# Changes to a minibinder against a Streptomyces PASTA domain-containing protein

The target is a PASTA domain-containing protein from Streptomyces.

Target sequence: MSDAEKNEPLPRMSKDKAESWAAHWAGSMARTAEAKLVAGDEKATFTDCLGKGGESADDGRFTLRYSVKAVLPKDRQADGIRAIKDELQKQGFEIQGYRSDPAVKPVNLVDARHPKDRQAVTAEDLDDTSILLVVRTPCLLPPDAEQQEF

Starting binder sequence: MTEQERKYLEENKERLRKAVEAFKKKNPEYAKLAEEAMKEVFNFIDVLDLGDMILREMQRLFKALLRRKIRKAQ

A model of the two together, with the target as the first chain:
């Protein structure tokens, strides 16, 4: 990892905007799969991000992990996850992994990353009645933070 | 957390352990650092109460922590 790559300008977004943006993508995946979000199950976790070479910083940079369950019966989980995969491709995501294989757990998963926006999303079976939807933002800076160089 | 969610997390942790054991066998010079990185992933899950952390997230975190440990050891 070159020095220039680990000091690239980070995108800026407040924590509130990041959460709203992640919730939008989780909702989009649920609607695409025809799954019903479990109200009150939303979980937002903000953590420090590491630099591309594994560096840490004290400039307020963060990543958001947003997760929520969605009700989707077992016999519909394969079709729902495939529909999510197809829609993510239409939206410009690169599919990093896709499976529908009863011999492996989770049976159904899609893992995707948007190459330009650098967000990552995952949808996979959680149990016989639900799927798990996860949105992870890239490393972000609050609007007023000064980016630390490494 | 439901019993199914607990089982989901336990199965993902076990899958990570198996992948790390394979890594240690292939890269014995990094075996100690890999074990430390894996334990830090599990501690991260526990401290932040991430009972729904998926395997691919665990793998990404493991790789990031391991890279940092290797860099510091050089």
């Amino acid at each position: 990892m070159s020095d220039a790559e680990k000091n690239e300008p980070l995108p800026r977004m407040s924590k509130d905007k990041a959460e709203s943006w992640a919730a939008h993508w989780a909702g989009s995946m649920a609607r695409t799969a025809e799954a019903k979000l479990v109200a009150g199950d939303e979980k937002a976790t903000f953590t420090d991000c590491l630099g591309k070479g594994g560096e840490s910083a004290d400039d307020g940079r963060f990543t958001l992990r947003y997760s929520v369950k969605a009700v989707l019966p077992k016999d519909r989980q394969a079709d729902g996850i495939r529909a999510i995969k197809d829609e993510l491709q239409k939206q410009g995501f690169e599919i990093q992994g896709y499976r529908s294989d009863p011999a492996v757990k989770p049976v159904n998963l899609v893992d995707a990353r948007h190459p330009k926006d650098r967000q990552a999303v995952t949808a996979e079976d959680l149990d016989d009645t639900s799927i798990l939807l996860v949105v992870r933002t890239p490393c972000l800076l609050p609007p007023d933070a000064e980016q630390q160089e490494f | 957390m439901t019993e199914q969610e607990r089982k989901y997390l336990e199965e993902n942790k076990e899958r990570l352990r198996k992948a790390v054991e394979a890594f240690k066998k292939k890269n014995p010079e990094y075996a100690k650092l890999a074990e430390e990185a894996m334990k830090e992933v599990f501690n991260f899950i526990d401290v932040l109460d991430l009972g729904d952390m998926i395997l691919r997230e665990m793998q990404r975190l493991f790789k990031a922590l391991l890279r940092r440990k290797i860099r510091k050891a050089q």

All structures and effects on binding here come from prediction, and none is measured.

## 1. I54M, E57M, R67N

The binder's loop residue I54 packs against target T122 and E124. In helix 3, E57 forms a salt bridge with target R65, while R67 has no steady contact. With all three changed, computed binding drops sharply and no reliable pose emerges. Losing the salt bridge is a plausible cause, though this variant cannot separate the changes.

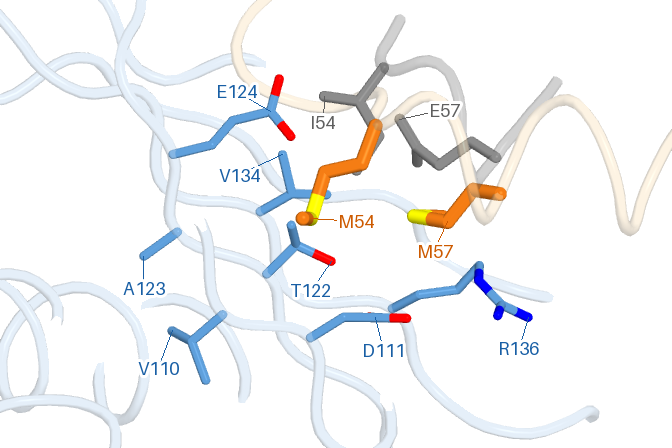
I54M and E57M overlaid on the parent's pose near target T122, E124 and V134, with old side chains gray, new ones orange and target residues blue. Throughout, dashed lines are the polar contacts of just the one model drawn; a bond that most other predictions lack is treated as absent in the text.

## 2. L48N

L48, in binder helix 2, only grazes the target strand at T45 and T47. Predicted affinity is essentially unchanged, and the parent sequence stays. N48 packs against T45, suggesting that this spot does not need a hydrophobic side chain.

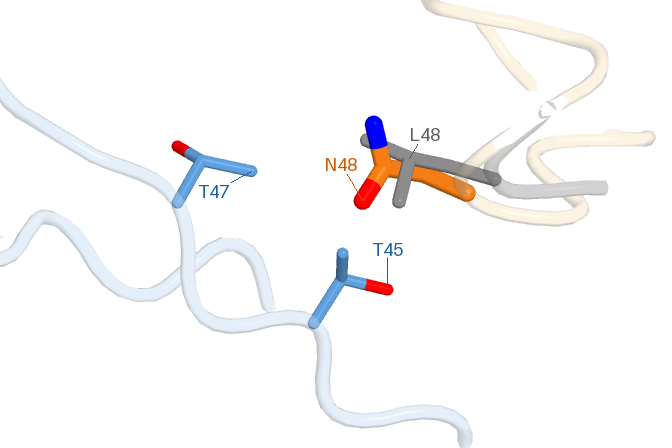
L48N beside target T45 and T47.

## 3. Q4K, E11K, R56Q

In binder helix 1, Q4 rests against target D127 and E11 makes no steady contact. R56, in helix 3, forms a salt bridge with target D111. The result is a large predicted loss, with no dependable pose. Glutamine cannot replace arginine's charge, but the new lysines may also contribute.

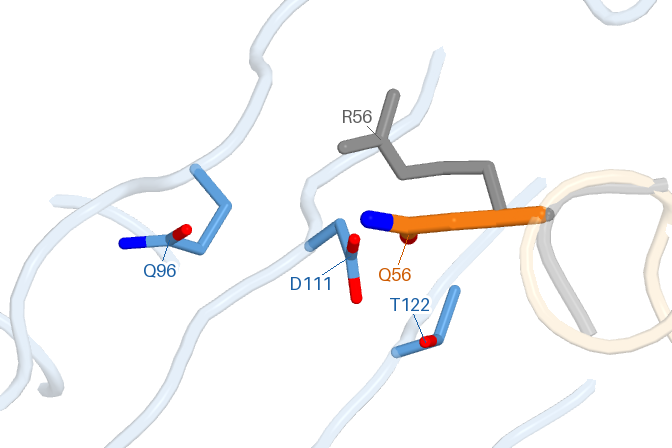
R56Q overlaid on the parent's pose near target Q96, D111 and T122.

## 4. A19I, L48N

A19, in binder helix 1, has no steady target contact, and L48 brushes target T45 and T47. Computed binding goes up, and this variant becomes the parent sequence.

N48 again packs on T45, while I19 stays off the target. Binder L50 and R56 gain packing on target R65 and L109, respectively, and binder D52 loses its salt bridge to target K43. Since L48N alone was neutral, the gain points to A19I or the combination, perhaps through better packing within the binder.

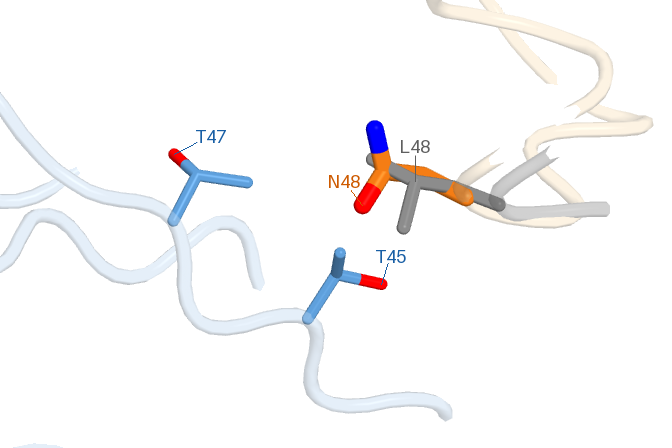
L48N next to target T45 and T47.

## 5. Y8R, M53F

Y8, in binder helix 1, hydrogen-bonds to target E124 and packs against L126 and L132. The binder's loop residue M53 lightly touches target R65. Predicted affinity decreases steeply, and the binder has no convincing placement. Arginine probably suits the leucine patch less well than an aromatic ring does, although F53 could also disturb the loop.

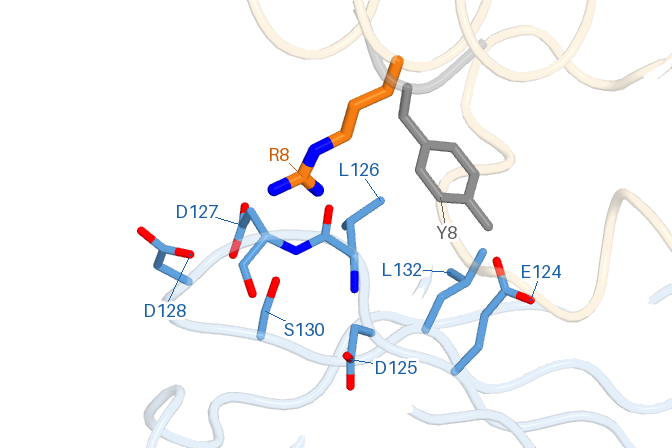
Y8R overlaid on the parent's pose near target E124, L126 and L132.

## 6. R17K

R17, in binder helix 1, has no lasting contact with the target. Computed binding holds level, and the change is not kept. K17 also stays off the interface and preserves the charge, which likely explains the indifference.

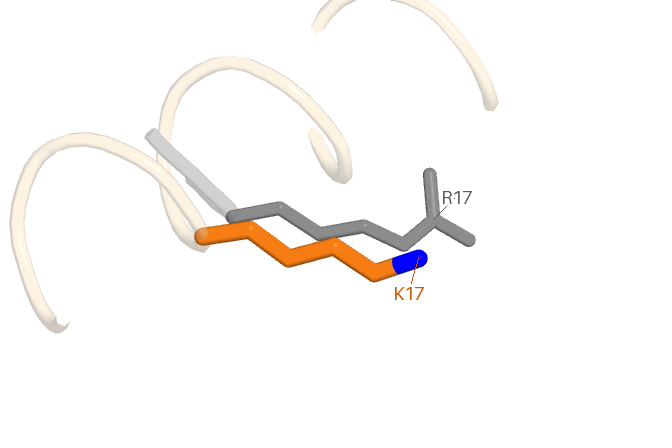
R17K, with no target residue close enough to draw.

## 7. I54T

The binder's I54 lies against target T122, E124, L132 and V134. This change brings a predicted gain and enters the parent sequence.

T54 packs only on E124, and binder Q4 and R15 lose packing on target D127 and K105, respectively. With fewer contacts, the benefit may come from placing a smaller, polar side chain beside the charged glutamate.

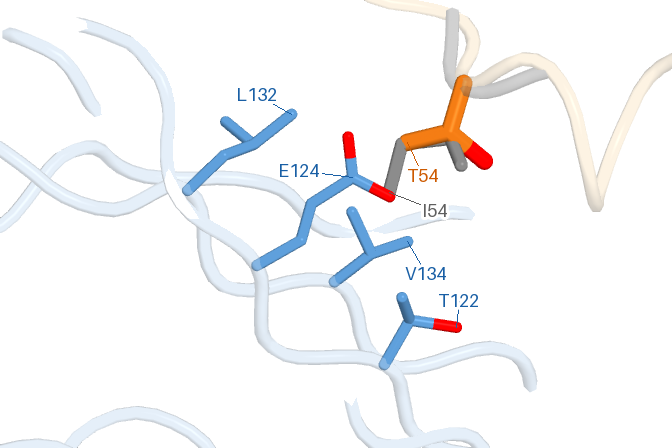
I54T among target T122, E124, L132 and V134.

## 8. M38Q, V47K, R68A

M38 and V47, in binder helix 2, make no steady target contact, while R68 in helix 3 packs on target G54. Predicted affinity increases, and all three changes are carried forward.

Q38 and K47 remain off the target, A68 skims the target's K52–G54 loop, and binder R15 regains its packing on target K105. The contacts do not explain the gain, and no single change can be credited.

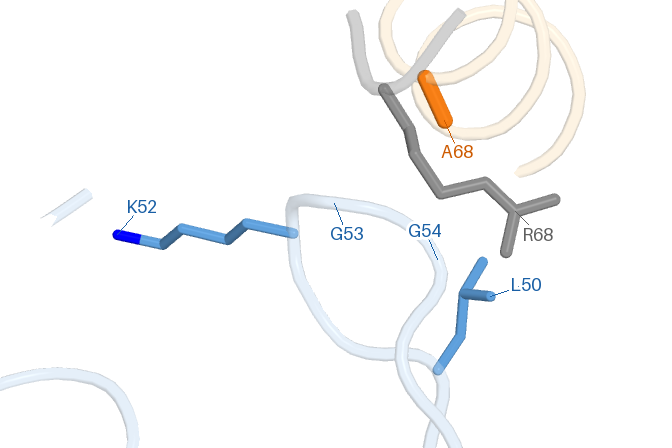
R68A by target L50, K52, G53 and G54.

## 9. E11D

The binder's E11 makes only glancing contact with target K105. There is no clear predicted gain or loss, so the parent sequence stands. The shorter D11 has no steady contact. Elsewhere, binder E5 gains a salt bridge to target K69 and binder Q4 loses its hydrogen bond to target D127. The touch on K105 seems dispensable.

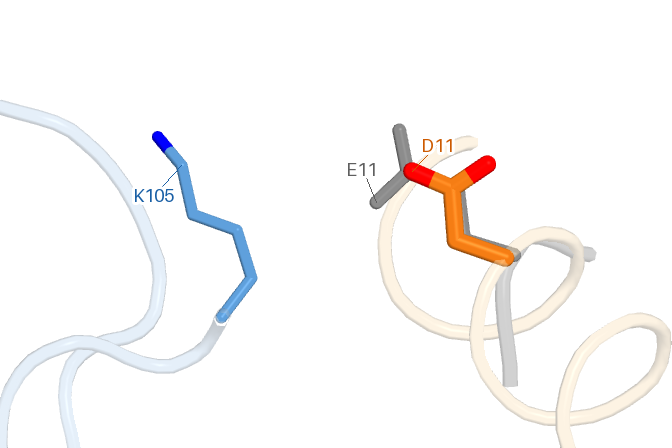
E11D near target K105.

## 10. D52Y

The binder's loop residue D52 forms a salt bridge and a backbone hydrogen bond with target R65, hydrogen-bonds to S67 and packs on L132. Computed binding stays about the same, and D52 is retained.

Y52 keeps the backbone bond and packs against target K69, L126 and L132, while binder L50 gains a backbone bond to R65. These additions may offset the lost salt bridge and S67 bond.

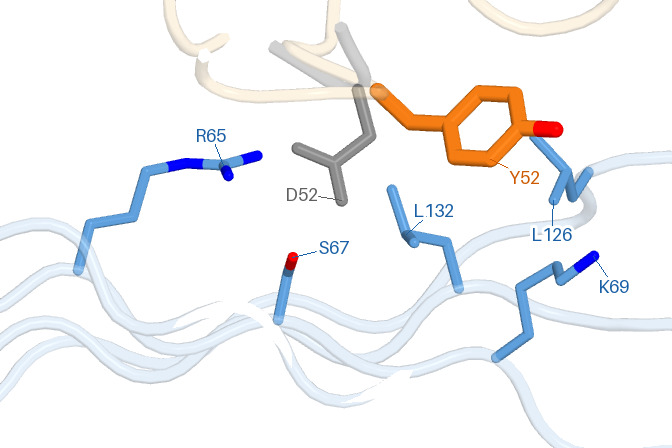
D52Y among target R65, S67, K69, L126 and L132.

## 11. D52Q

Binder D52, with its bonds to target R65 and S67, now becomes glutamine. Computed binding goes down, and the variant is dropped. Q52 keeps the backbone bond to R65 and the packing on target L132. It apparently gives up aspartate's side-chain bonds without tyrosine's broader packing in return.

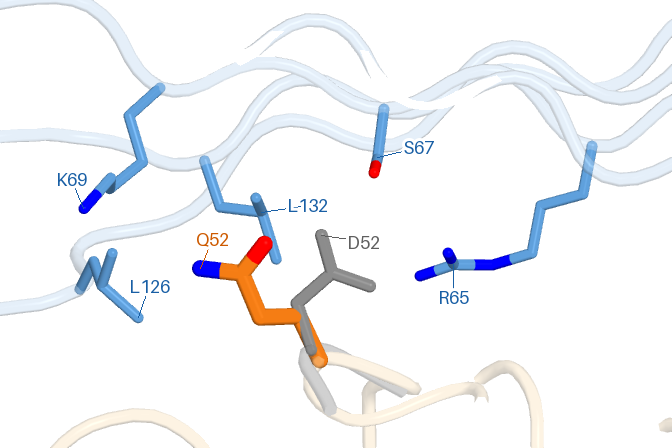
D52Q with target R65, S67 and L132 nearby.

## 12. L50H

L50, in the binder's loop, packs on target T45. Histidine here gives a predicted loss and is not adopted. H50 still meets T45, but binder F44 leaves target T47 and binder R15 loses its hydrogen bond to target K105. Binder E5 gains salt bridges to target K43 and K69, so the polar ring may shift how the whole binder sits.

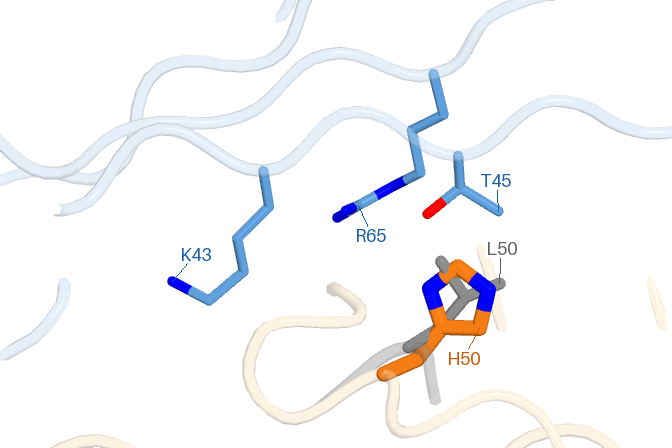
L50H near target K43, T45 and R65.

## 13. E11F

Binder E11, at the fringe of target K105, becomes phenylalanine. Predicted affinity hardly moves, leaving the parent sequence in place. F11 packs on K105 while binder R15 stops doing so, which looks like an even trade.

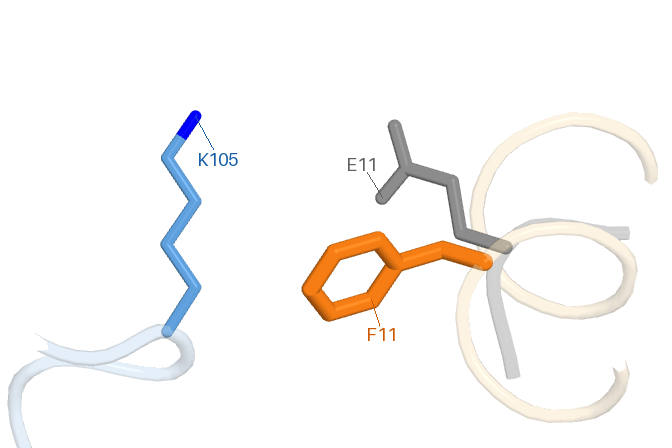
E11F beside target K105.

## 14. R15H, R60I

R15, in binder helix 1, packs on target K105 and hydrogen-bonds to its backbone despite their like charges. R60, in helix 3, forms a salt bridge with target D111. Predicted affinity decreases, and neither change is kept.

H15 has no steady contact, I60 just brushes target R136, and binder R56 loses packing on target L109. Either arginine's lost interactions could account for the decline.

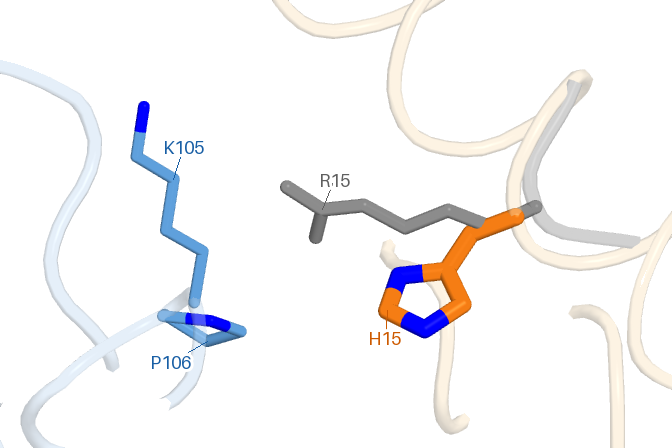
R15H near target K105 and P106.

## 15. N48Q

The binder's N48 lightly touches target K43, T45, F46 and T47. Lengthening it sends computed binding down, so asparagine stays. Q48 packs on T45 and T47, but binder Y8 and R15 lose packing on target L132 and K105, respectively. Being longer than both leucine and asparagine, glutamine may nudge the binder away from those contacts.

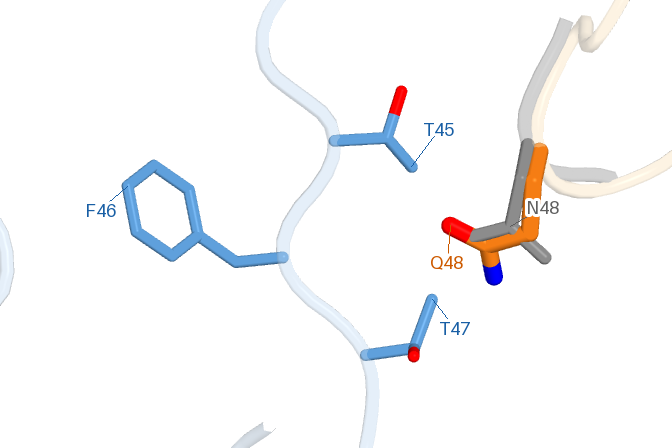
N48Q along target T45, F46 and T47.

## 16. N48D, D49P, R60L

Binder N48 grazes the target strand around T45, and the loop residue D49 holds target K43 through a salt bridge and a backbone hydrogen bond. Binder R60 pairs with target D111. The variant shows a predicted loss and is set aside.

None of the new residues contacts the target steadily, and binder F44 and R56 lose packing on target T47 and L109, respectively. Proline lacks both a charge and a backbone NH, and leucine cannot form a salt bridge, but each change's share is unresolved.

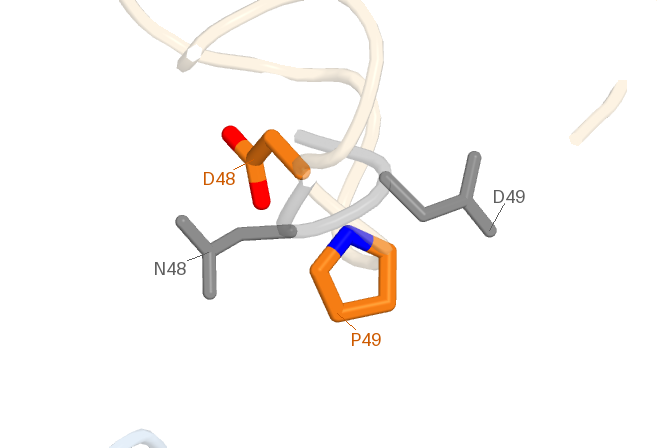
N48D and D49P, with the old binder overlaid on the new pose and no target residue close enough to draw.

## 17. E57R

The binder's E57 packs against target R65 and forms a salt bridge with it. After this single change, computed binding falls drastically and no trustworthy pose remains. Arginine presumably turns attraction into repulsion near target R65 and R136. Loss of the same negative charge could also explain variant 1.

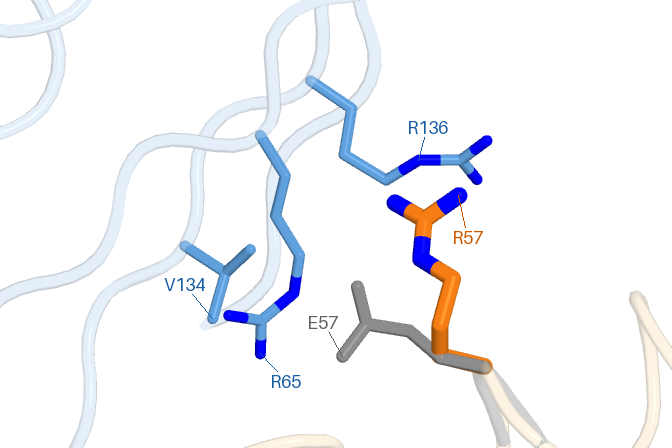
E57R overlaid on the parent's pose near target R65, V134 and R136.

## 18. R56K, E57R, L65Q

In binder helix 3, R56 packs on target L109 and pairs with D111, E57 pairs with target R65, and L65 grazes target L50. The predicted loss is large, again without a reliable pose. E57R did as much alone, so this variant says little about the other changes.

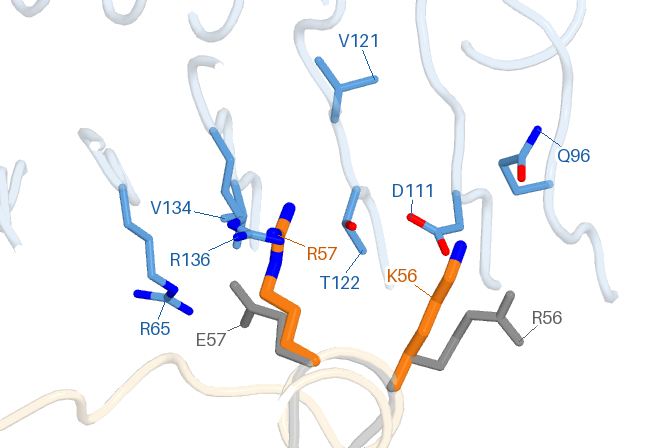
R56K and E57R overlaid on the parent's pose near target R65, D111 and R136.

## The best design

Variant 8 is the best overall, carrying A19I, M38Q, V47K, L48N, I54T and R68A. Its computed binding is far above the starting binder's, and its interface is predicted with confidence.

Final binder sequence: MTEQERKYLEENKERLRKIVEAFKKKNPEYAKLAEEAQKEVFNFIDKNDLGDMTLREMQRLFKALLRAKIRKAQ

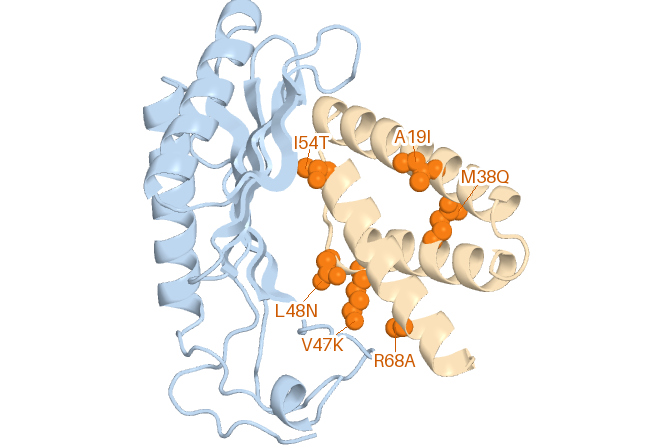
The final complex, with the target pale blue, the binder pale orange and side chains that differ from the start as orange spheres.

## What the predictions favor

The predictions favor matching the charges on the target's strands. The clearest case is glutamate at binder position 57, opposite target R65. Binder R56 and R60 pair with target D111, D49 with K43, and Y8 covers L126 and L132 while bonding to E124. Binder R15 reaches the backbone of target K105. These residues look worth keeping, though each was only replaced alongside other changes.

In the binder's loop, the predictions favor leucine over histidine at 50 and threonine over isoleucine at 54. Position 52 accepts aspartate for polar bonds or tyrosine for packing. Just before the loop, position 48 suits asparagine. Binder positions 11 and 17 tolerate the single changes tried, and I19, Q38 and K47 accompany predicted gains without steady target contact.

The main change to avoid is a positive charge at binder position 57. Glutamine at 48 or 52 also lowers predicted affinity, as does every combination tried that removes a salt bridge to target D111.